Scientist: The binder covers a surface of RlpA, a probable endolytic peptidoglycan transglycosylase from Thermaceae, that runs from a short helix to a patch of loops and strands with aromatic and charged side chains.

The target sequence is MNPLLLALFLALPALAQTYTVQKGDTLFRIARAHGLSVTELKRLNGLTSDLIHPGQVLRVAPSAKGQGWAEEGLAVWYGPGFHGKKTASGEVYDMHALTAAHPRLPFGTRVRVTNLKNGKSVVVRINDRGPFGGRYVIDLSYAAARAIGALSATPVRLEVVE

The starting binder, an 88-residue minibinder, is SEIEEFLREQANGFLKEAKKEIENEVETLDDLKIATKVRKKELKNAIRYIEKLAEGNPEAEKEFKKIEKELKKELKKLLKEKLKKLKQ

Folding the sequences together gives this model.
């Protein structure tokens, strides 16, 4: 392990982005200003209600070590018919690339997808939007789905990686 | 059919989340301005995704056209009703 990488890694949690609540703020305004849902903002800060106070300090960026940032649900995959079509990011879908659609994660985010039935995992880059049904959490490229054996609706765990 | 049911599930999921956010989490006129902008962008993404799923299947494409109209109508209704409540 490189000592410089270890030292830099240990410094990242101290540099996690925070926001100090101002008079007149709502959780909604703060969350959306930072690319989060209210549910995500509450999870990052251990909040059980919508009550906030001026001066309160909130974390507003997910951490790679954040225990509350794991998502489980069903994965689907695009199938071969979408190859060459433009994604929501403007990038052209390449069925052989390790990419995925996610309803909310920023484009470019790297996500480890673990097939809960067989334990296989793959890291994908988010470049598209969807799925939007509550049971479905990610739509995989063909290459990603094949890599973890997720060629049908498959229970998966998602974890943001750096 | 399975594909038509899947398309409808996507649309219902989008509307359920939009309704929850607009009704329960938007508290001010400024919040609503932000929510309107964000939800219009998310609507475009949802329509694009459902259209992609329906492509190549005539019955699914017919269902998509119904879904597209419904999504636009329901989101507009949610935003308009919230605006009215916040101005009271």
């Amino acid at each position: 392990m490189n000592p410089l990488l270890l030292a830099l890694f240990l410094a990242l949690p101290a540099l996690a982005q925070t926001y100090t609540v101002q008079k007149g703020d709502t959780l909604f305004r703060i969350a959306r200003a930072h690319g989060l849902s209210v549910t995500e903002l509450k999870r990052l800060n251990g909040l059980t209600s919508d009550l906030i106070h001026p001066g309160q300090v909130l974390r507003v960026a997910p951490s790679a070590k954040g225990q509350g940032w794991a998502e489980e649900g069903l994965a689907v995959w695009y199938g071969p018919g979408f190859h060459g079509k433009k994604t929501a990011s403007g990038e052209v879908y390449d069925m052989h690339a390790l990419t995925a659609a996610h309803p909310r994660l920023p484009f470019g985010t790297r996500v480890r997808v673990t097939n809960l039935k067989n334990g296989k995992s793959v890291v994908v880059r988010i470049n598209d939007r969807g799925p939007f049904g509550g049971r479905y959490v990610i739509d995989l490229s063909y290459a990603a789905a094949r890599a973890i054996g997720a060629l049908s609706a498959t229970p998966v765990r998602l974890e943001v990686v750096e | 059919s399975e594909i038509e049911e899947f398309l409808r599930e996507q649309a219902n999921g989008f509307l359920k989340e939009a309704k929850k956010e607009i009704e329960n989490e938007v508290e001010t006129l400024d919040d609503l301005k932000i929510a309107t902008k964000v939800r219009k962008k998310e609507l475009k993404n949802a329509i694009r995704y459902i259209e992609k799923l329906a492509e190549g299947n005539p019955e699914a494409e017919k269902e998509f056209k119904k879904i597209e109209k419904e999504l636009k109508k329901e989101l507009k209704k949610l935003l308009k009703e919230k605006l009215k409540k916040l101005k009271q």

Colleague: All the structures and binding outcomes here are computed, not measured. Each mutant is compared with the current lead, initially the starting binder.

Scientist: Say we put E27D/I34L into the binder. Gain, loss or no real change?

Colleague: No real change is predicted, so the lead stays. Shortening the binder's loop residue 27 removes its contact with target T26, but also a like-charge approach to target D50. In helix 2, L34 still rests on target F28 and R29, though no longer on R32.

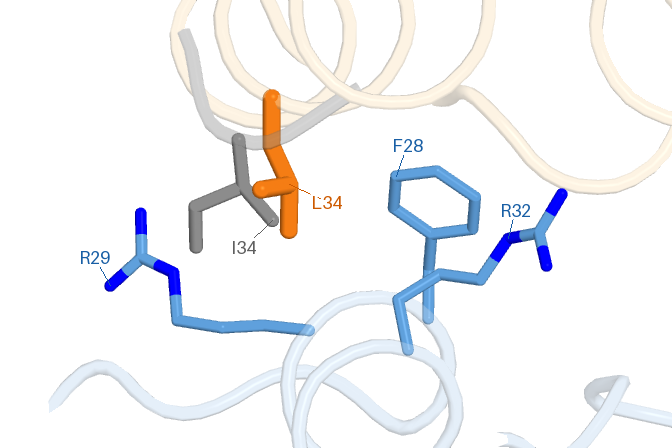
I34L beside target F28, R29 and R32, with the old side chain gray, the new one orange and target residues blue. Only one of the repeated predictions is pictured each time, with dashes for its possible hydrogen bonds; the text counts only contacts that most of the models share.

Scientist: What's E9K/E42N likely to do to binding?

Colleague: Likely diminish it. Binder E9, in helix 1, pairs with target R135 and lies against Y136, while E42, in helix 2, pairs with target R32. Both salt bridges disappear, and K9 only grazes target G133. Removing acids near arginines plausibly costs attraction, but either edit could be responsible.

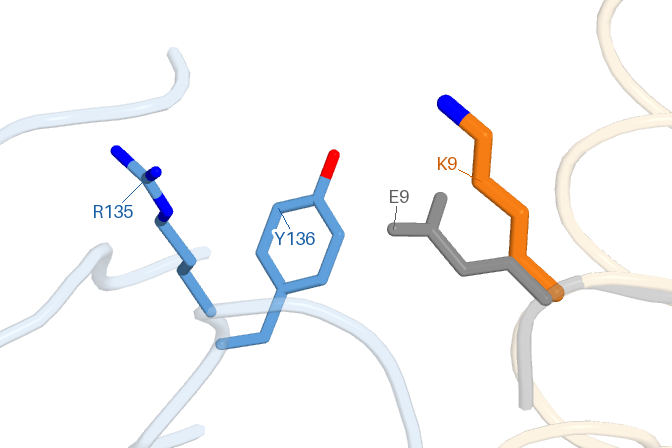
E9K with target R135 and Y136.

Scientist: Does Y49F weaken binding?

Colleague: Yes, in the prediction it does. The ring, on helix 2, still sits against target G130, P131, F132 and D139, but its hydrogen bond to D139 is gone. Only the hydroxyl differs, so that bond probably matters.

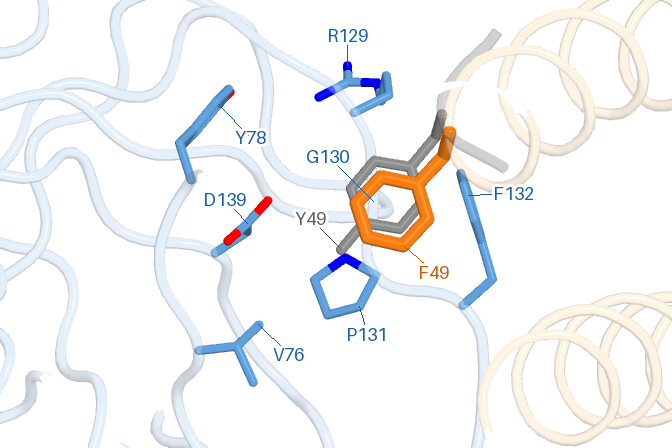
Y49F among target G130, P131, F132 and D139.

Scientist: Give a verdict on Q10V/K52Y: tighter, looser or the same?

Colleague: Much looser, as modelled. Valine cannot make binder Q10's hydrogen bond to the backbone of target F132. In helix 2, Y52 touches target F82 and K85 but gives up the lysine's salt bridge to D128 and hydrogen bond to the K86 backbone. Binder N45 and Y49 also lose some packing. The blame can't be divided between the edits.

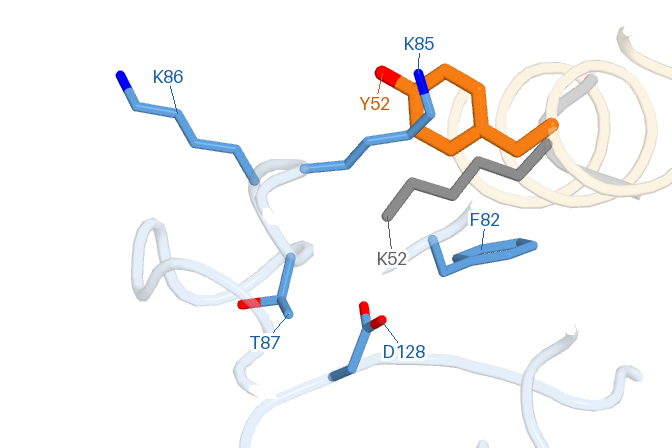
K52Y near target F82, K85, K86 and D128.

Scientist: Would A46Q bind less well than the current lead?

Colleague: Yes, far less well by prediction. The binder's small A46, in helix 2, sits against target F132. With glutamine there, the binder can't be placed reliably at all, which suggests there is little room.

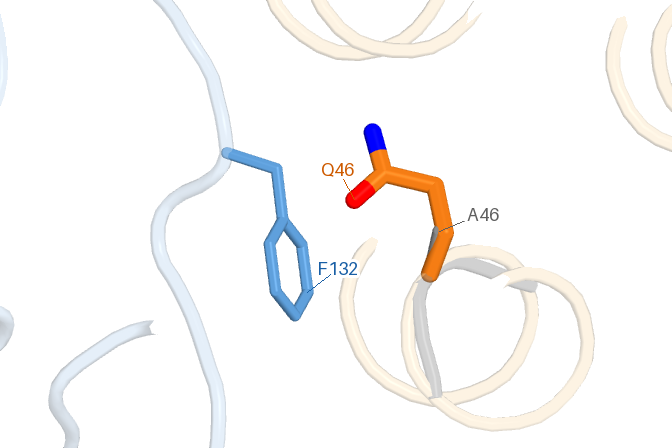
A46Q facing target F132.

Scientist: Would V38E be worth keeping?

Colleague: Not especially; predicted binding barely changes. Binder residue 38 goes from leaning on target R32 to forming a salt bridge with it, while binder E42, a helical turn away, loses its own. The arginine seems simply to change partners.

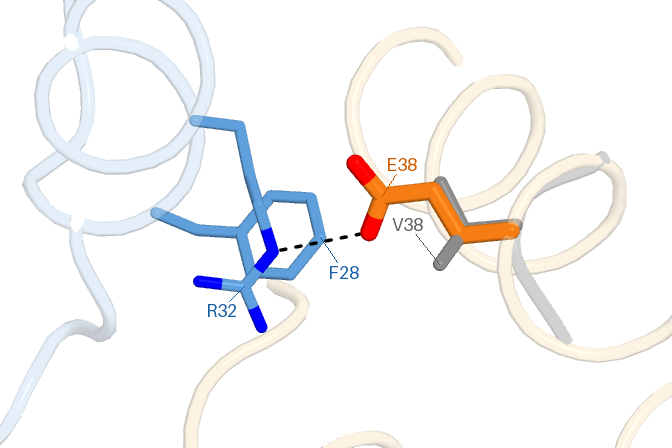
V38E beside target F28 and R32.

Scientist: Suppose we introduce E9D/R39S. Gain, loss or no real change?

Colleague: No real change is expected. The binder's shorter D9 loses the salt bridge to target R135, while S39 removes a positive charge near target R32. These effects may cancel, or both may be minor.

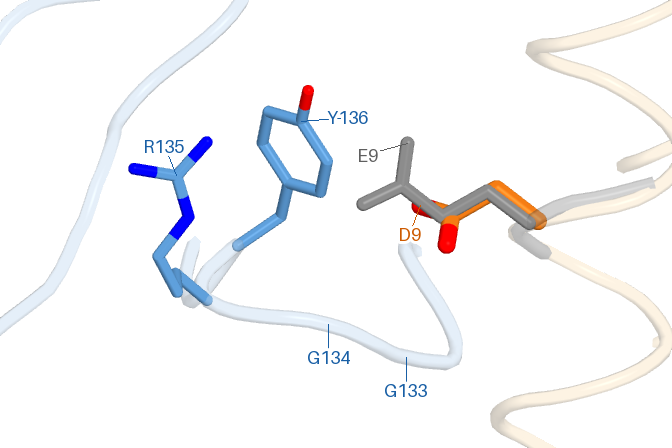
E9D near target G133, R135 and Y136.

Scientist: What's T28L/K52S likely to do?

Colleague: Likely weaken binding. The binder's loop residue 28 hardly meets the target in either form. S52 keeps contact with target F82 but loses the bonds to D128 and the K86 backbone. That makes the missing lysine the likelier cause, though it isn't isolated.

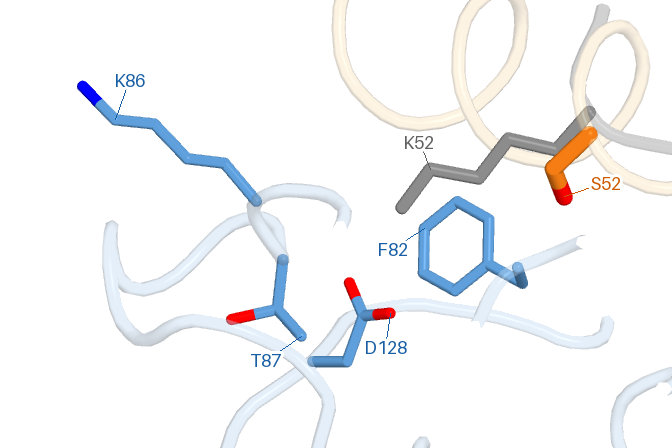
K52S with target F82, K86 and D128.

Scientist: Does Y49R weaken binding?

Colleague: Yes, severely, according to the model, which finds no dependable bound arrangement. Arginine could in principle pair with target D139, but it lacks the aromatic ring that lies against target G130, P131 and F132. This site appears to want both ring and hydroxyl.

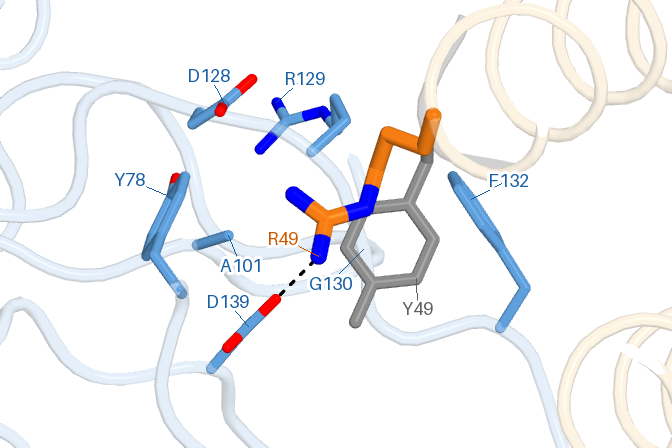
Y49R among target G130, F132 and D139.

Scientist: Your verdict on E9L/A46F?

Colleague: Predicted to be far looser, with no trustworthy placement of the binder. Leucine cannot pair with target R135, and phenylalanine puts a large ring where alanine met target F132. Crowding would fit the A46Q result, although E9L may contribute.

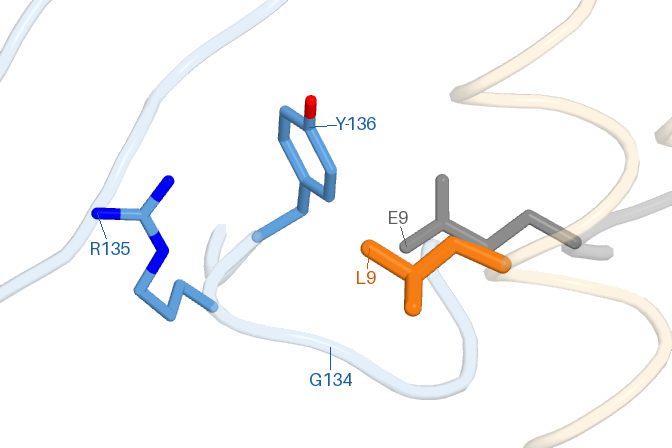
E9L beside target R135 and Y136.

Scientist: Would E21A/A46H bind less well than the lead?

Colleague: Yes, much less well in the prediction, and how it would sit is uncertain. Alanine removes the helix 1 glutamate that touches target F28 and pairs with R32. But binder position 46 is enlarged again, so this says little about E21 alone.

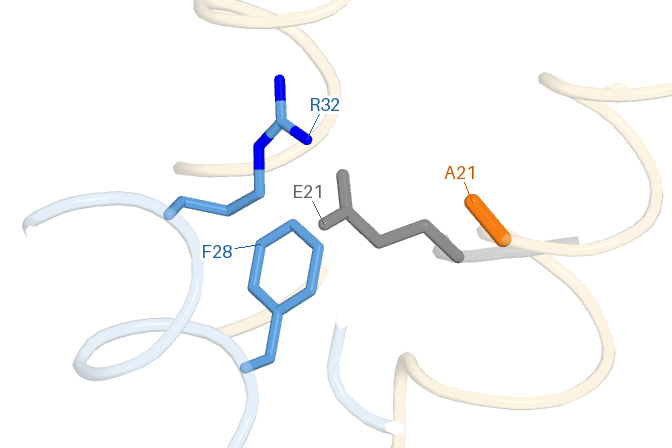
E21A near target F28 and R32.

Scientist: If we adopted E9Q/Y49F, would it be worth keeping?

Colleague: No, computed binding declines. Binder Q9 loses the salt bridge to target R135, and F49 again lacks the hydrogen bond to target D139. Binder K52 now pairs with D139, without rescuing the mutant. Y49F alone already gives a decline, so E9Q's role is unclear.

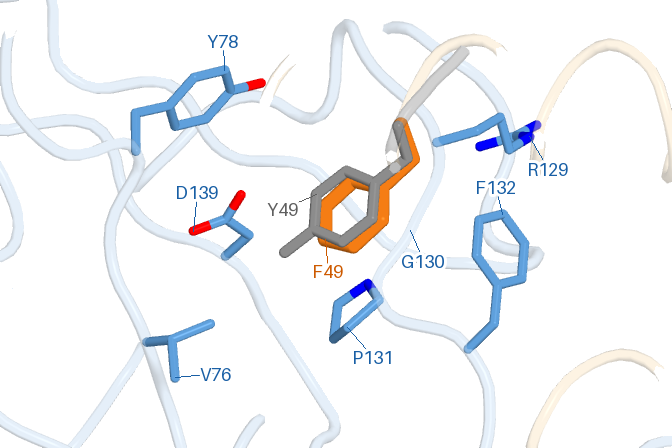
Y49F against target G130, P131, F132 and D139.

Scientist: Say we make L53I. Gain, loss or no real change?

Colleague: No real change is predicted, and the starting binder remains the lead. Its L53, in helix 2, only brushes target F82, and isoleucine makes no lasting contact, so there is little to lose.

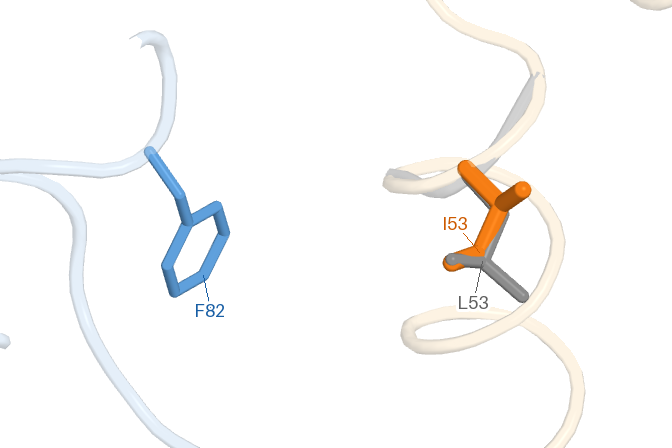
L53I near target F82.

Scientist: What's L53S likely to do?

Colleague: Likely enhance binding, and this mutant becomes the current lead. Serine itself makes no persistent contact with the target, but neighbouring binder K52 now rests on target Y78. That contact also appears with E9D/R39S, without a gain, so the contacts don't fully explain this result.

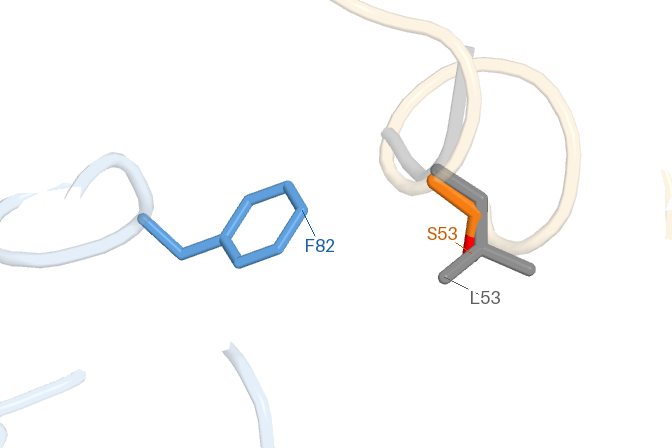
L53S near target F82.

Scientist: Does adding R48V/S53Y weaken binding?

Colleague: No, it is predicted to strengthen it, and both edits carry forward. The binder's Y53 reaches target Y78 and F82 and hydrogen-bonds to D139, so a ring and hydroxyl now engage where serine did not. In the same helix, V48 gives up arginine's bonds to target D128 and the K86 backbone, and nestles against T87 and A88. Binder Q10, N45 and Y49 gain packing, while some helix 1 contacts lapse. This comparison doesn't separate the two edits.

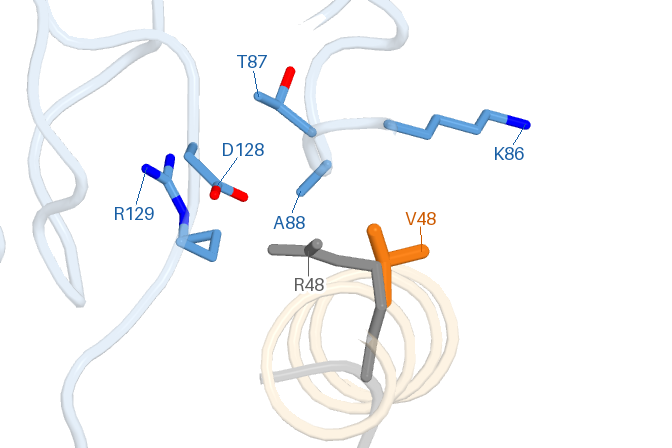
R48V among target K86, T87, A88 and D128.

Scientist: And the verdict on Y53L?

Colleague: Far looser, by prediction, so tyrosine stays. Leucine loses the contacts with target Y78, F82 and D139, and binder V48 and N45 come away from target A88. This isolates Y53 as important in the lead, perhaps because it also holds that stretch of helix in place.

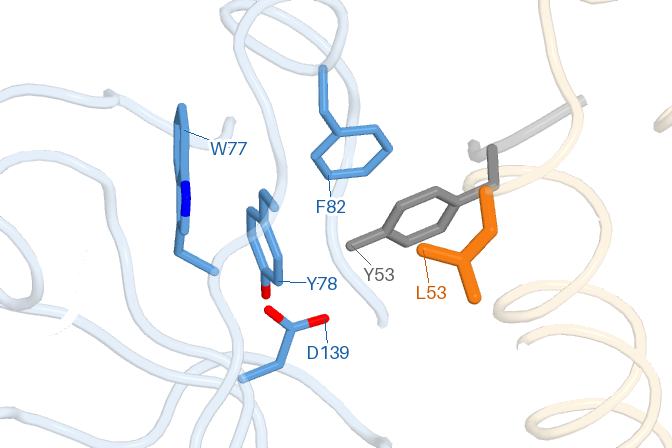
Y53L with target Y78, F82 and D139.

Scientist: Which design is best overall?

Colleague: The one carrying R48V/L53Y relative to the start. It is predicted to bind far better than the starting binder, with a confidently modelled interface.

Its sequence is SEIEEFLREQANGFLKEAKKEIENEVETLDDLKIATKVRKKELKNAIVYIEKYAEGNPEAEKEFKKIEKELKKELKKLLKEKLKKLKQ

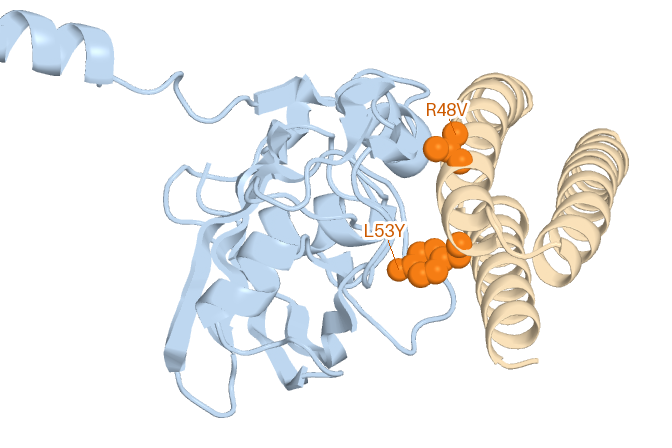
The final complex, with the target pale blue, the binder pale orange and side chains that differ from the start as orange spheres.

Scientist: So what does this target want from a binder?

Colleague: The predictions favor tyrosines at binder positions 49 and 53, both hydrogen-bonding to target D139, with the first ring against target G130, P131 and F132 and the second against Y78 and F82. They favor a small alanine at 46, facing target F132, and probably lysine at 52, reaching target D128 and the K86 backbone. Valine at 48 fits alongside Y53, though its own benefit is unproven.

Around the target's helix, binder V26, I34 and A35 cover F28, while E21 and D30 meet R32 and R29. The edits tried at 27, 34, 38 and 39 come with little predicted change, and an extra acid beside target R32 brings no clear gain. The predictions argue against enlarging position 46, replacing either tyrosine, or removing polar contacts in pairs, as in E9K/E42N and Q10V/K52Y.